Side-chain changes in a nanobody directed at a Flavobacteriaceae PepSY-like protein

The target is a putative beta-lactamase-inhibitor-like, PepSY-like domain-containing protein from Flavobacteriaceae.

Target sequence: MKNKKLATVALTVLGAFTVFAQDINPNDVPVNLKQNFKQNYPQASDIEWEMNGQAYKVEFDANRQEYEIWYATDGNITKTEQEMTEADLPQTIKTVIADNYLGYKVDSVEKTIENGDITYKVELEKGWNDEKEVVFDENGKVLSEIID

Starting nanobody, numbered sequentially: QVQLQESGGGLVMTGGSLRLSCAVSGRTSDAGAVAWFRQAPGKEREFVSGMDLLTGATYSADSVKDRFTISRDKTKNTVYLQMNSLKPEDTAVYYCAAQSWTKNGPLQDEENLDYWGQGTQVTVSS

Here is the predicted structure of the unmutated complex.
Amino acid sequence: MKNKKLATVALTVLGAFTVFAQDINPNDVPVNLKQNFKQNYPQASDIEWEMNGQAYKVEFDANRQEYEIWYATDGNITKTEQEMTEADLPQTIKTVIADNYLGYKVDSVEKTIENGDITYKVELEKGWNDEKEVVFDENGKVLSEIID
Amino acid sequence: QVQLQESGGGLVMTGGSLRLSCAVSGRTSDAGAVAWFRQAPGKEREFVSGMDLLTGATYSADSVKDRFTISRDKTKNTVYLQMNSLKPEDTAVYYCAAQSWTKNGPLQDEENLDYWGQGTQVTVSS
């Protein structure tokens, strides 16, 4: 599901600005970045490169899962996002969901690694209209909760 | 800080099998990839097999790709090297190494591996 690729919402609260990523021609991506990506992910498909300021993002599919990698200008990785399943969640998070979100089903999971920190964004559904988006750290602490 | 601990080495007859384990501990999210290297006496250390931990993509040296398989158990933070059809030329100290999650370079070059285990001896006898 690639809805999150389009979910960069410009939110202008108290002067905060979101820079929108722009798809770019693969020829405009630095050569070393493309070469390292192809060497590391030879089975990647549906590859889309985007530029955001002086940084680059690649979105791709591998092993029937969706991935995003952010690169700094020096070519190092600053952030990754991976769609995953409930089965891939840490047991501590599964326990928190079972204990504190009775009757909810996990609809989707997104793991983010940024600045060495891991977070899991979990979309929960109960019935037809009860949806929550909960962000956990790797130890099961709730960092945020949004009721849809 | 990532710590790596190899186990599973030992003596095996030609044609036999061994499974090496690399337990990853410490701040395990700092490891973006794991690779196995080996060093036979008097030789340079060489790449054997590696895995990118983001996608699970795997890579093996041509000399072993039909006989060795790298895999992982995410719940145990452990990477395995299954070695089948072992030959005397596979005799070496086997090292587990990890690349920082921020690094964007090939696993085959040992300069790109930031963390190293102590090694485990594999000896293949006739």
């Amino acid at each position: 599901m690639k809805n999150k690729k389009l979910a960069t919402v410009a939110l202008t609260v108290l002067g905060a600005f979101t820079v929108f990523a722009q798809d770019i021609n693969p020829n405009d991506v630095p050569v070393n970045l493309k070469q390292n990506f192809k060497q590391n992910y030879p089975q990647a498909s549906d590859i889309e490169w985007e530029m955001n300021g002086q940084a680059y993002k690649v979105e791709f599919d591998a092993n029937r899962q969706e991935y995003e990698i952010w690169y700094a200008t020096d070519g190092n990785i600053t952030k990754t996002e991976q769609e995953m399943t409930e089965a891939d969640l840490p047991q501590t998070i599964k326990t928190v969901i079972a204990d504190n979100y009775l009757g909810y089903k996990v609809d989707s999971v997104e793991k983010t690694i940024e600045n060495g920190d891991i977070t899991y964004k979990v979309e929960l559904e109960k019935g037809w209209n009860d949806e929550k988006e909960v962000v956990f750290d790797e130890n099961g602490k709730v960092l945020s909760e949004i009721i849809d | 800080q990532v710590q790596l601990q190899e186990s599973g080495g030992g003596l095996v007859m030609t044609g036999g099998s061994l499974r090496l384990s690399c337990a990853v501990s410490g701040r395990t999210s700092d490891a973006g990839a794991v690779a196995w290297f080996r060093q036979a006496p008097g030789k340079e250390r060489e790449f054997v097999s590696g895995m990118d931990l983001l996608t699970g993509a795997t890579y093996s040296a041509d000399s072993v790709k039909d006989r060795f398989t790298i895999s992982r158990d995410k719940t145990k933070n452990t990477v395995y090297l299954q070695m089948n059809s072992l030959k005397p030329e596979d005799t070496a100290v086997y090292y587990c190494a990890a690349q920082s999650w921020t690094k964007n370079g090939p696993l085959q070059d040992e300069e790109n591996l930031d963390y190293w285990g102590q090694g485990t001896q594999v000896t293949v006898s006739s």

All structures and effects come from comparing computed models of the complex, and none is measured.

The first candidate carries Y59L, and its complex is predicted to form about as readily as the starting one. In CDR2, the binder's Y59 hydrogen-bonds to the backbone of target N40 and lies against N40 and P42. Leucine keeps no stable contact, which suggests that these interactions contribute little. The starting sequence remains the working design.

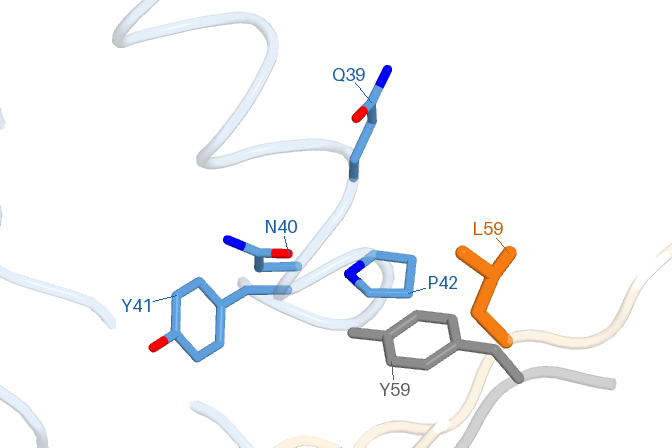
Y59L beside target Q39, N40, Y41 and P42, with the old side chain gray, the new one orange and the target blue. Dashes in these pictures mark polar contacts in a single prediction; the text goes by what most predictions agree on, which may be fewer bonds.

With R27L+T55Y+T102Q, the binder is predicted to fall far short of the working design. The model cannot place it reliably, so its new contacts are unknown. Leucine cannot keep the salt bridge from binder R27 to target D117, and tyrosine may crowd the site of T55 among target Y41, F60, A62 and Y67. No single change can be blamed, and none is kept.

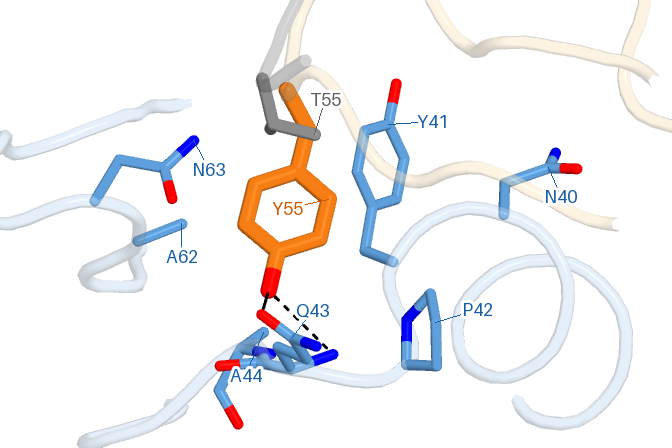
T55Y near target Y41, A62 and N63.

L54I+N104D+G105D would make predicted binding far weaker, again without a dependable pose. Binder L54 normally rests against target Y67, I69 and T80, while N104 hydrogen-bonds to target N36, N40 and G75. Adjacent aspartates may be costly to bury against this uncharged patch, although the altered branching at 54 could also matter. The set is dropped.

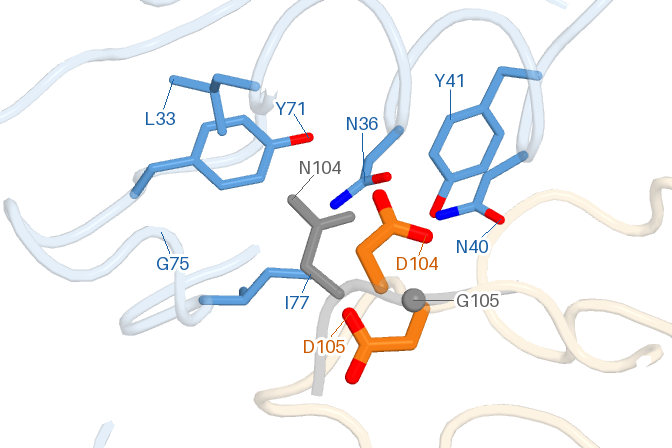
N104D+G105D, laid onto the earlier design's pose, near target N36, N40, Y71 and G75.

If the binder takes T55V alone, the complex is predicted to form more readily. Valine keeps threonine's contacts with target Y41, F60 and Y67 and its backbone hydrogen bond to N63, though contact with A62 lapses, as does the bond from binder N104 to target N40. A methyl group probably suits these aromatic surroundings better than a hydroxyl. T55V enters the working design.

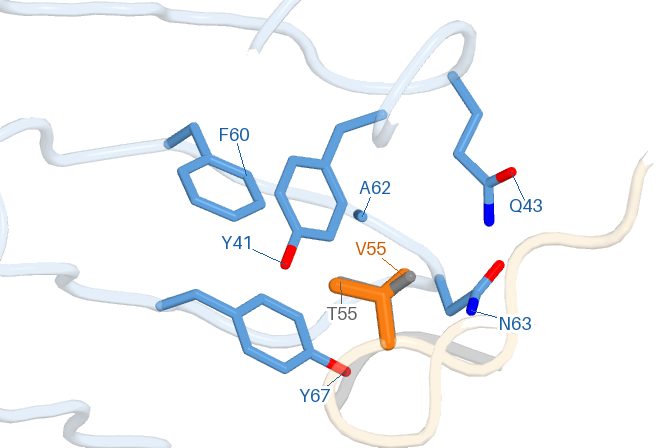
T55V among target Y41, F60, A62, N63 and Y67.

A candidate with D52I+Q99M+G105L outperforms the working design in predicted binding. At binder position 52, a hydrogen bond to target Y41 gives way to isoleucine packing against N40 and Y41. In CDR3, L105 gains a backbone hydrogen bond to target N40, while M99 stays clear of the target. Binder L54 now also reaches Y41, and V55 regains A62. Removing a charge beside this hydrophobic cluster plausibly helps, but the contributions are not separated. All three changes are carried forward.

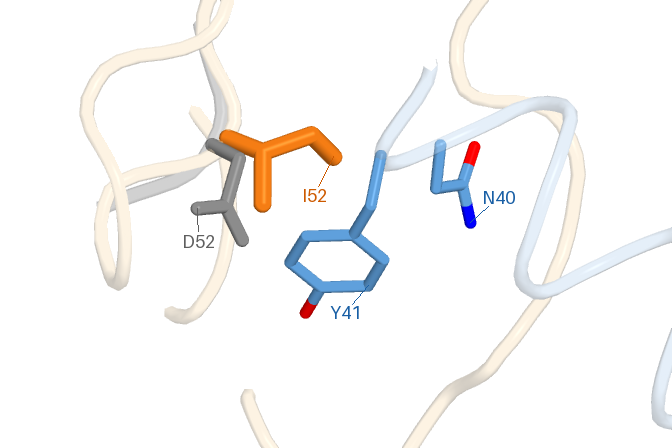
D52I beside target N40 and Y41.

In the model, L54F+Y59L makes binding weaker. The binder's F54 extends to target E81 and Q82 but leaves Y41, and L59 only grazes Q39, giving up tyrosine's backbone-directed hydrogen bonds. Because Y59L was neutral earlier, the larger ring is the likelier cause, although the background has since changed. Neither change is retained.

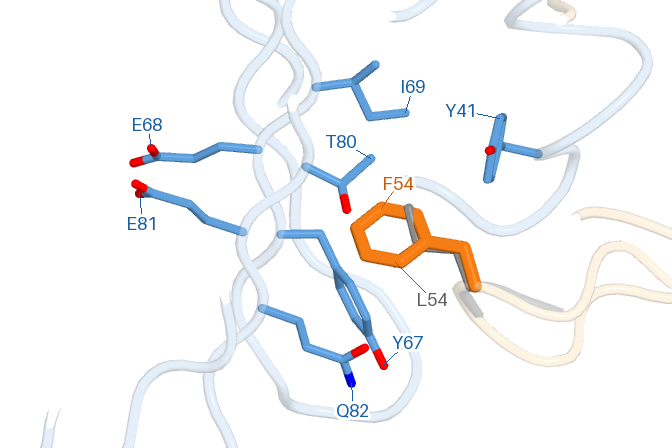
L54F among target Y41, Y67, I69, T80, E81 and Q82.

With L54E+K103L+L105V, the complex is expected to form far less readily, and no reliable arrangement emerges. Glutamate would put a charge where binder L54 meets target Y41, Y67 and I69, a plausible penalty. Binder K103 has only marginal contact and L105 bonds through its backbone, but effects at those positions cannot be excluded. The working design stands.

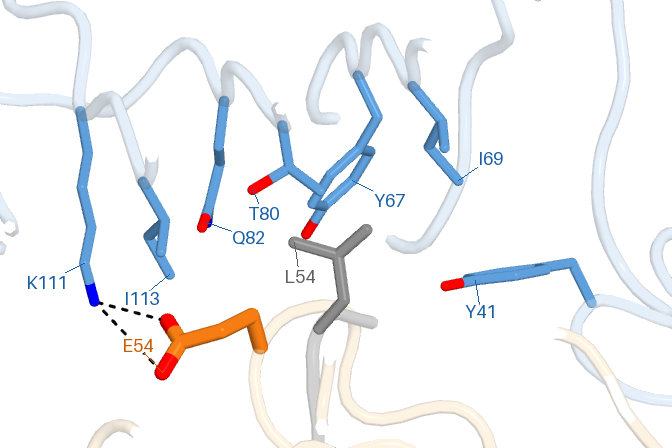
L54E near target Y41, Y67, I69 and T80.

The candidate carrying L107Y+L113M surpasses the working design in predicted binding. Neither original leucine holds a steady target contact. The binder's new Y107 lies against target N40, while M113 remains out of contact and Y59 loses its interactions with target Q39 and N40. The ring may cover this part of the target's helix more effectively, though it is not tested alone. Both changes are adopted.

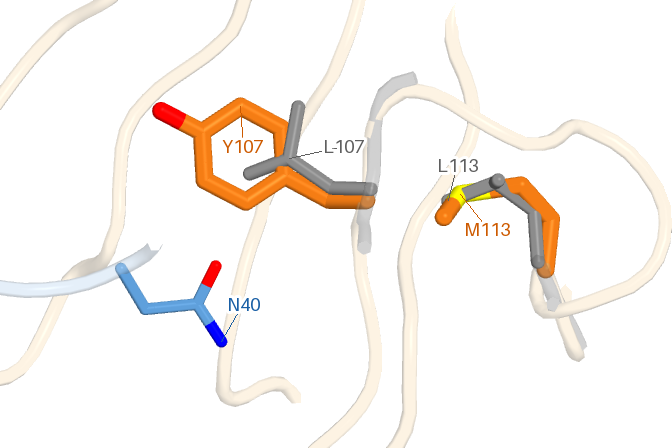
L107Y+L113M, with target N40.

S100D would leave predicted binding about the same. Neither serine nor aspartate at this CDR3 position engages the target consistently, which probably explains why the charge is tolerated. Serine stays.

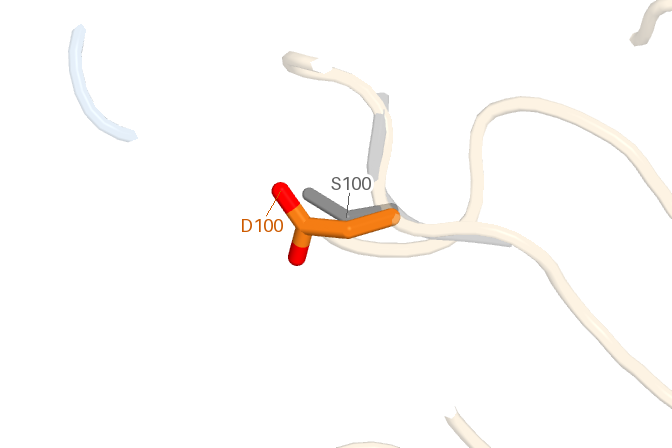
S100D, with no target residue close enough to be drawn.

If the binder receives L54Y+N104S+L105F, the complex is predicted to form less readily. Its Y54 hydrogen-bonds to target Y41, and F105 preserves the backbone bond to N40. The shorter S104 bonds to the backbone of target G75 but loses N36 and I77. In CDR1, binder R27 also loses its bond to target G116 and its salt bridge to D117. These losses appear to outweigh the new bonds, and the set is discarded.

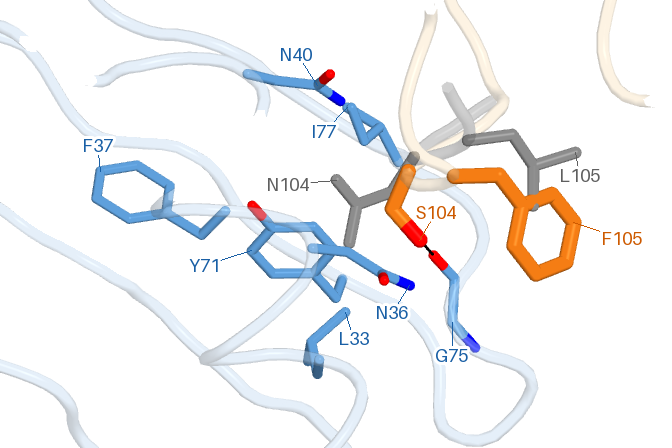
N104S+L105F near target N36, N40, Y71, G75 and I77.

Carrying L54F alone, the binder underperforms the working design in the prediction. Phenylalanine retains all of leucine's partners and adds target E81 and Q82, while binder W101 loses contact with target G116. The larger ring may shift the binder slightly, so that broader local contact gives a poorer overall fit. Leucine is retained.

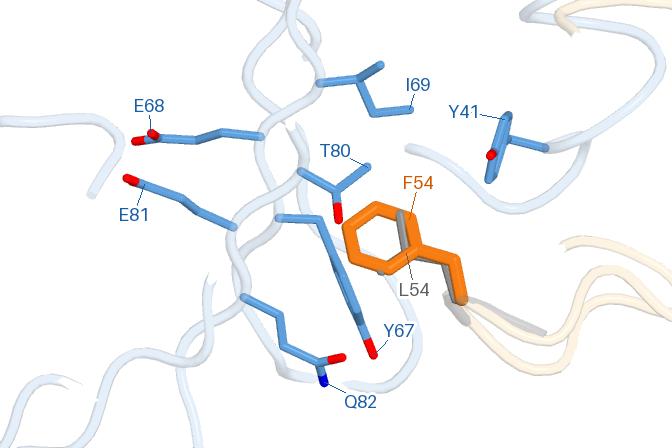
L54F alone among target Y41, Y67, I69, T80, E81 and Q82.

On this prediction, T102H makes little difference to binding. Binder position 102 pairs with target I77 through a backbone-to-backbone hydrogen bond, which histidine preserves. That may explain the tolerance, even though binder W101 loses contact with target K79. Threonine stays.

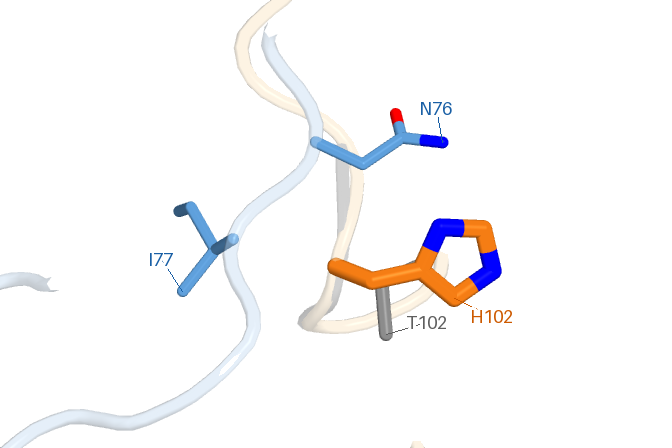
T102H beside target N76 and I77.

With R27L+N104W+Y107H, the modelled complex forms far less readily. The binder's W104 spreads across target N32, L33, N36, Y71 and G75, but L27 gives up G116 and D117, and H107 only brushes N40. Binder S29 loses target G116 and I118, and T102 loses its backbone bond to I77. A new salt bridge from binder D30 to target K111 apparently cannot compensate for the lost anchors. The changes are not kept.

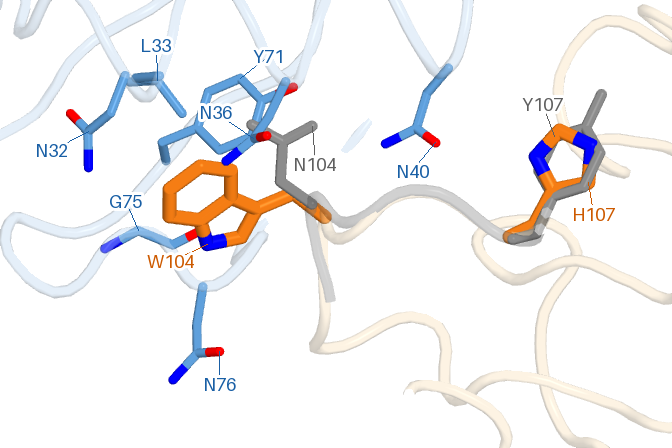
N104W+Y107H near target N32, L33, N36, N40 and Y71, with the old binder laid onto the new pose.

The S29N+L54N+K103G candidate trails the working design in predicted binding. The binder's N54 hydrogen-bonds to target T80 but abandons leucine's hydrophobic packing. Its N29 trades a bond to target G116 for one to E138, R27 loses its salt bridge, and G103 remains peripheral. The lost packing and the disturbed CDR1 could each contribute, and the working design is unchanged.

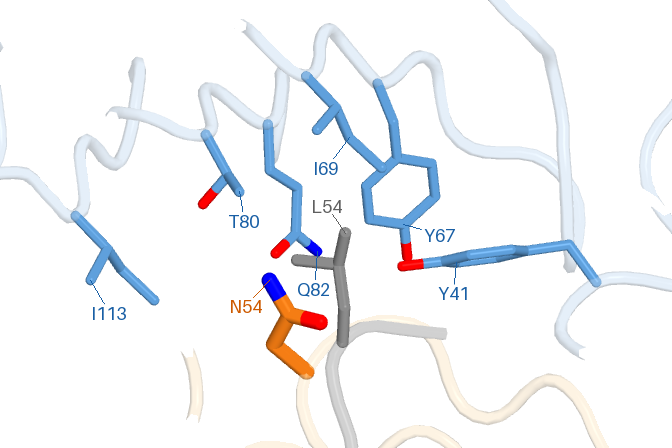
L54N among target Y41, Y67, I69 and T80.

I52L+N104F would make predicted binding far weaker, and the model finds no trustworthy placement. Leucine may fit differently from binder I52 against target N40 and Y41, and phenylalanine may be too bulky where N104 meets target N36, Y71 and I77. Without new contacts to inspect, the cause remains uncertain. Both changes are dropped.

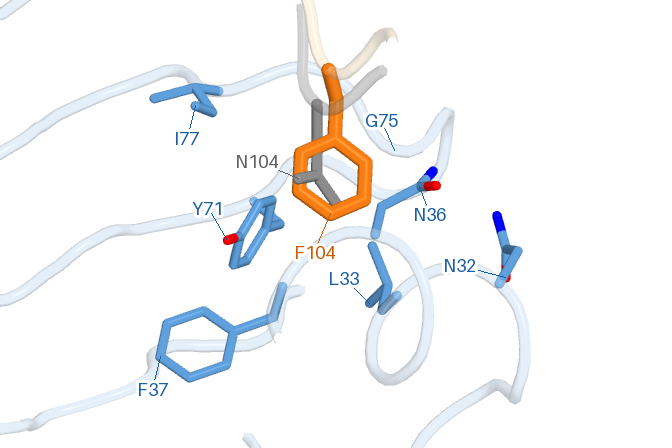
N104F near target L33, N36, Y71 and I77.

The best design overall carries D52I+T55V+Q99M+G105L+L107Y+L113M. It is predicted to bind far better than the starting nanobody, with moderate confidence in the modelled interface.

Final sequence: QVQLQESGGGLVMTGGSLRLSCAVSGRTSDAGAVAWFRQAPGKEREFVSGMILLVGATYSADSVKDRFTISRDKTKNTVYLQMNSLKPEDTAVYYCAAMSWTKNLPYQDEENMDYWGQGTQVTVSS

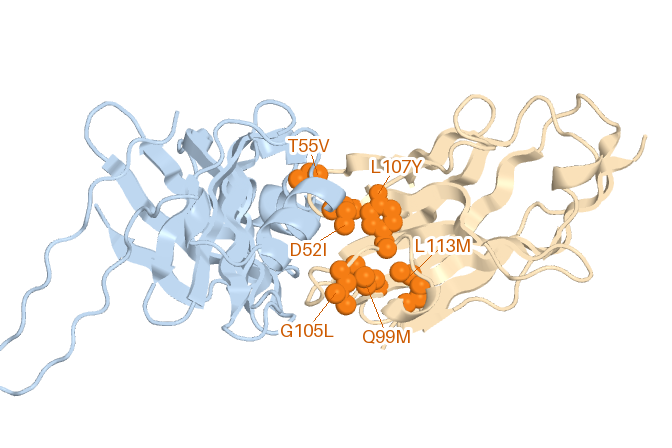
The whole final complex, with the target pale blue, the binder pale orange and side chains that differ from the start as orange spheres.

The predictions favor compact aliphatic side chains in CDR2, with binder I52, L54 and V55 gathered around target Y41 and covering the adjoining F60, Y67 and I69. Valine at 55 and leucine at 54 have the most direct support. In CDR3, the favored arrangement lays binder W101, which is never varied, across target I77 to K79 and I113 to G116, with the backbone of 102 bonded to I77. It also keeps the modestly sized, neutral N104 against target N36 and Y71, and places L105 and the aromatic Y107 at target N40. In CDR1, it retains the positive R27 opposite target D117 and the small S29 bonded to G116.

The models argue against phenylalanine at binder position 54. Other replacements at 54, and any at 27 or 104, also appear only in candidates with weaker predicted binding, although always alongside other changes. Positions 59, 100 and 102 tolerate the single substitutions tried, and additional contacts alone do not ensure a better predicted fit.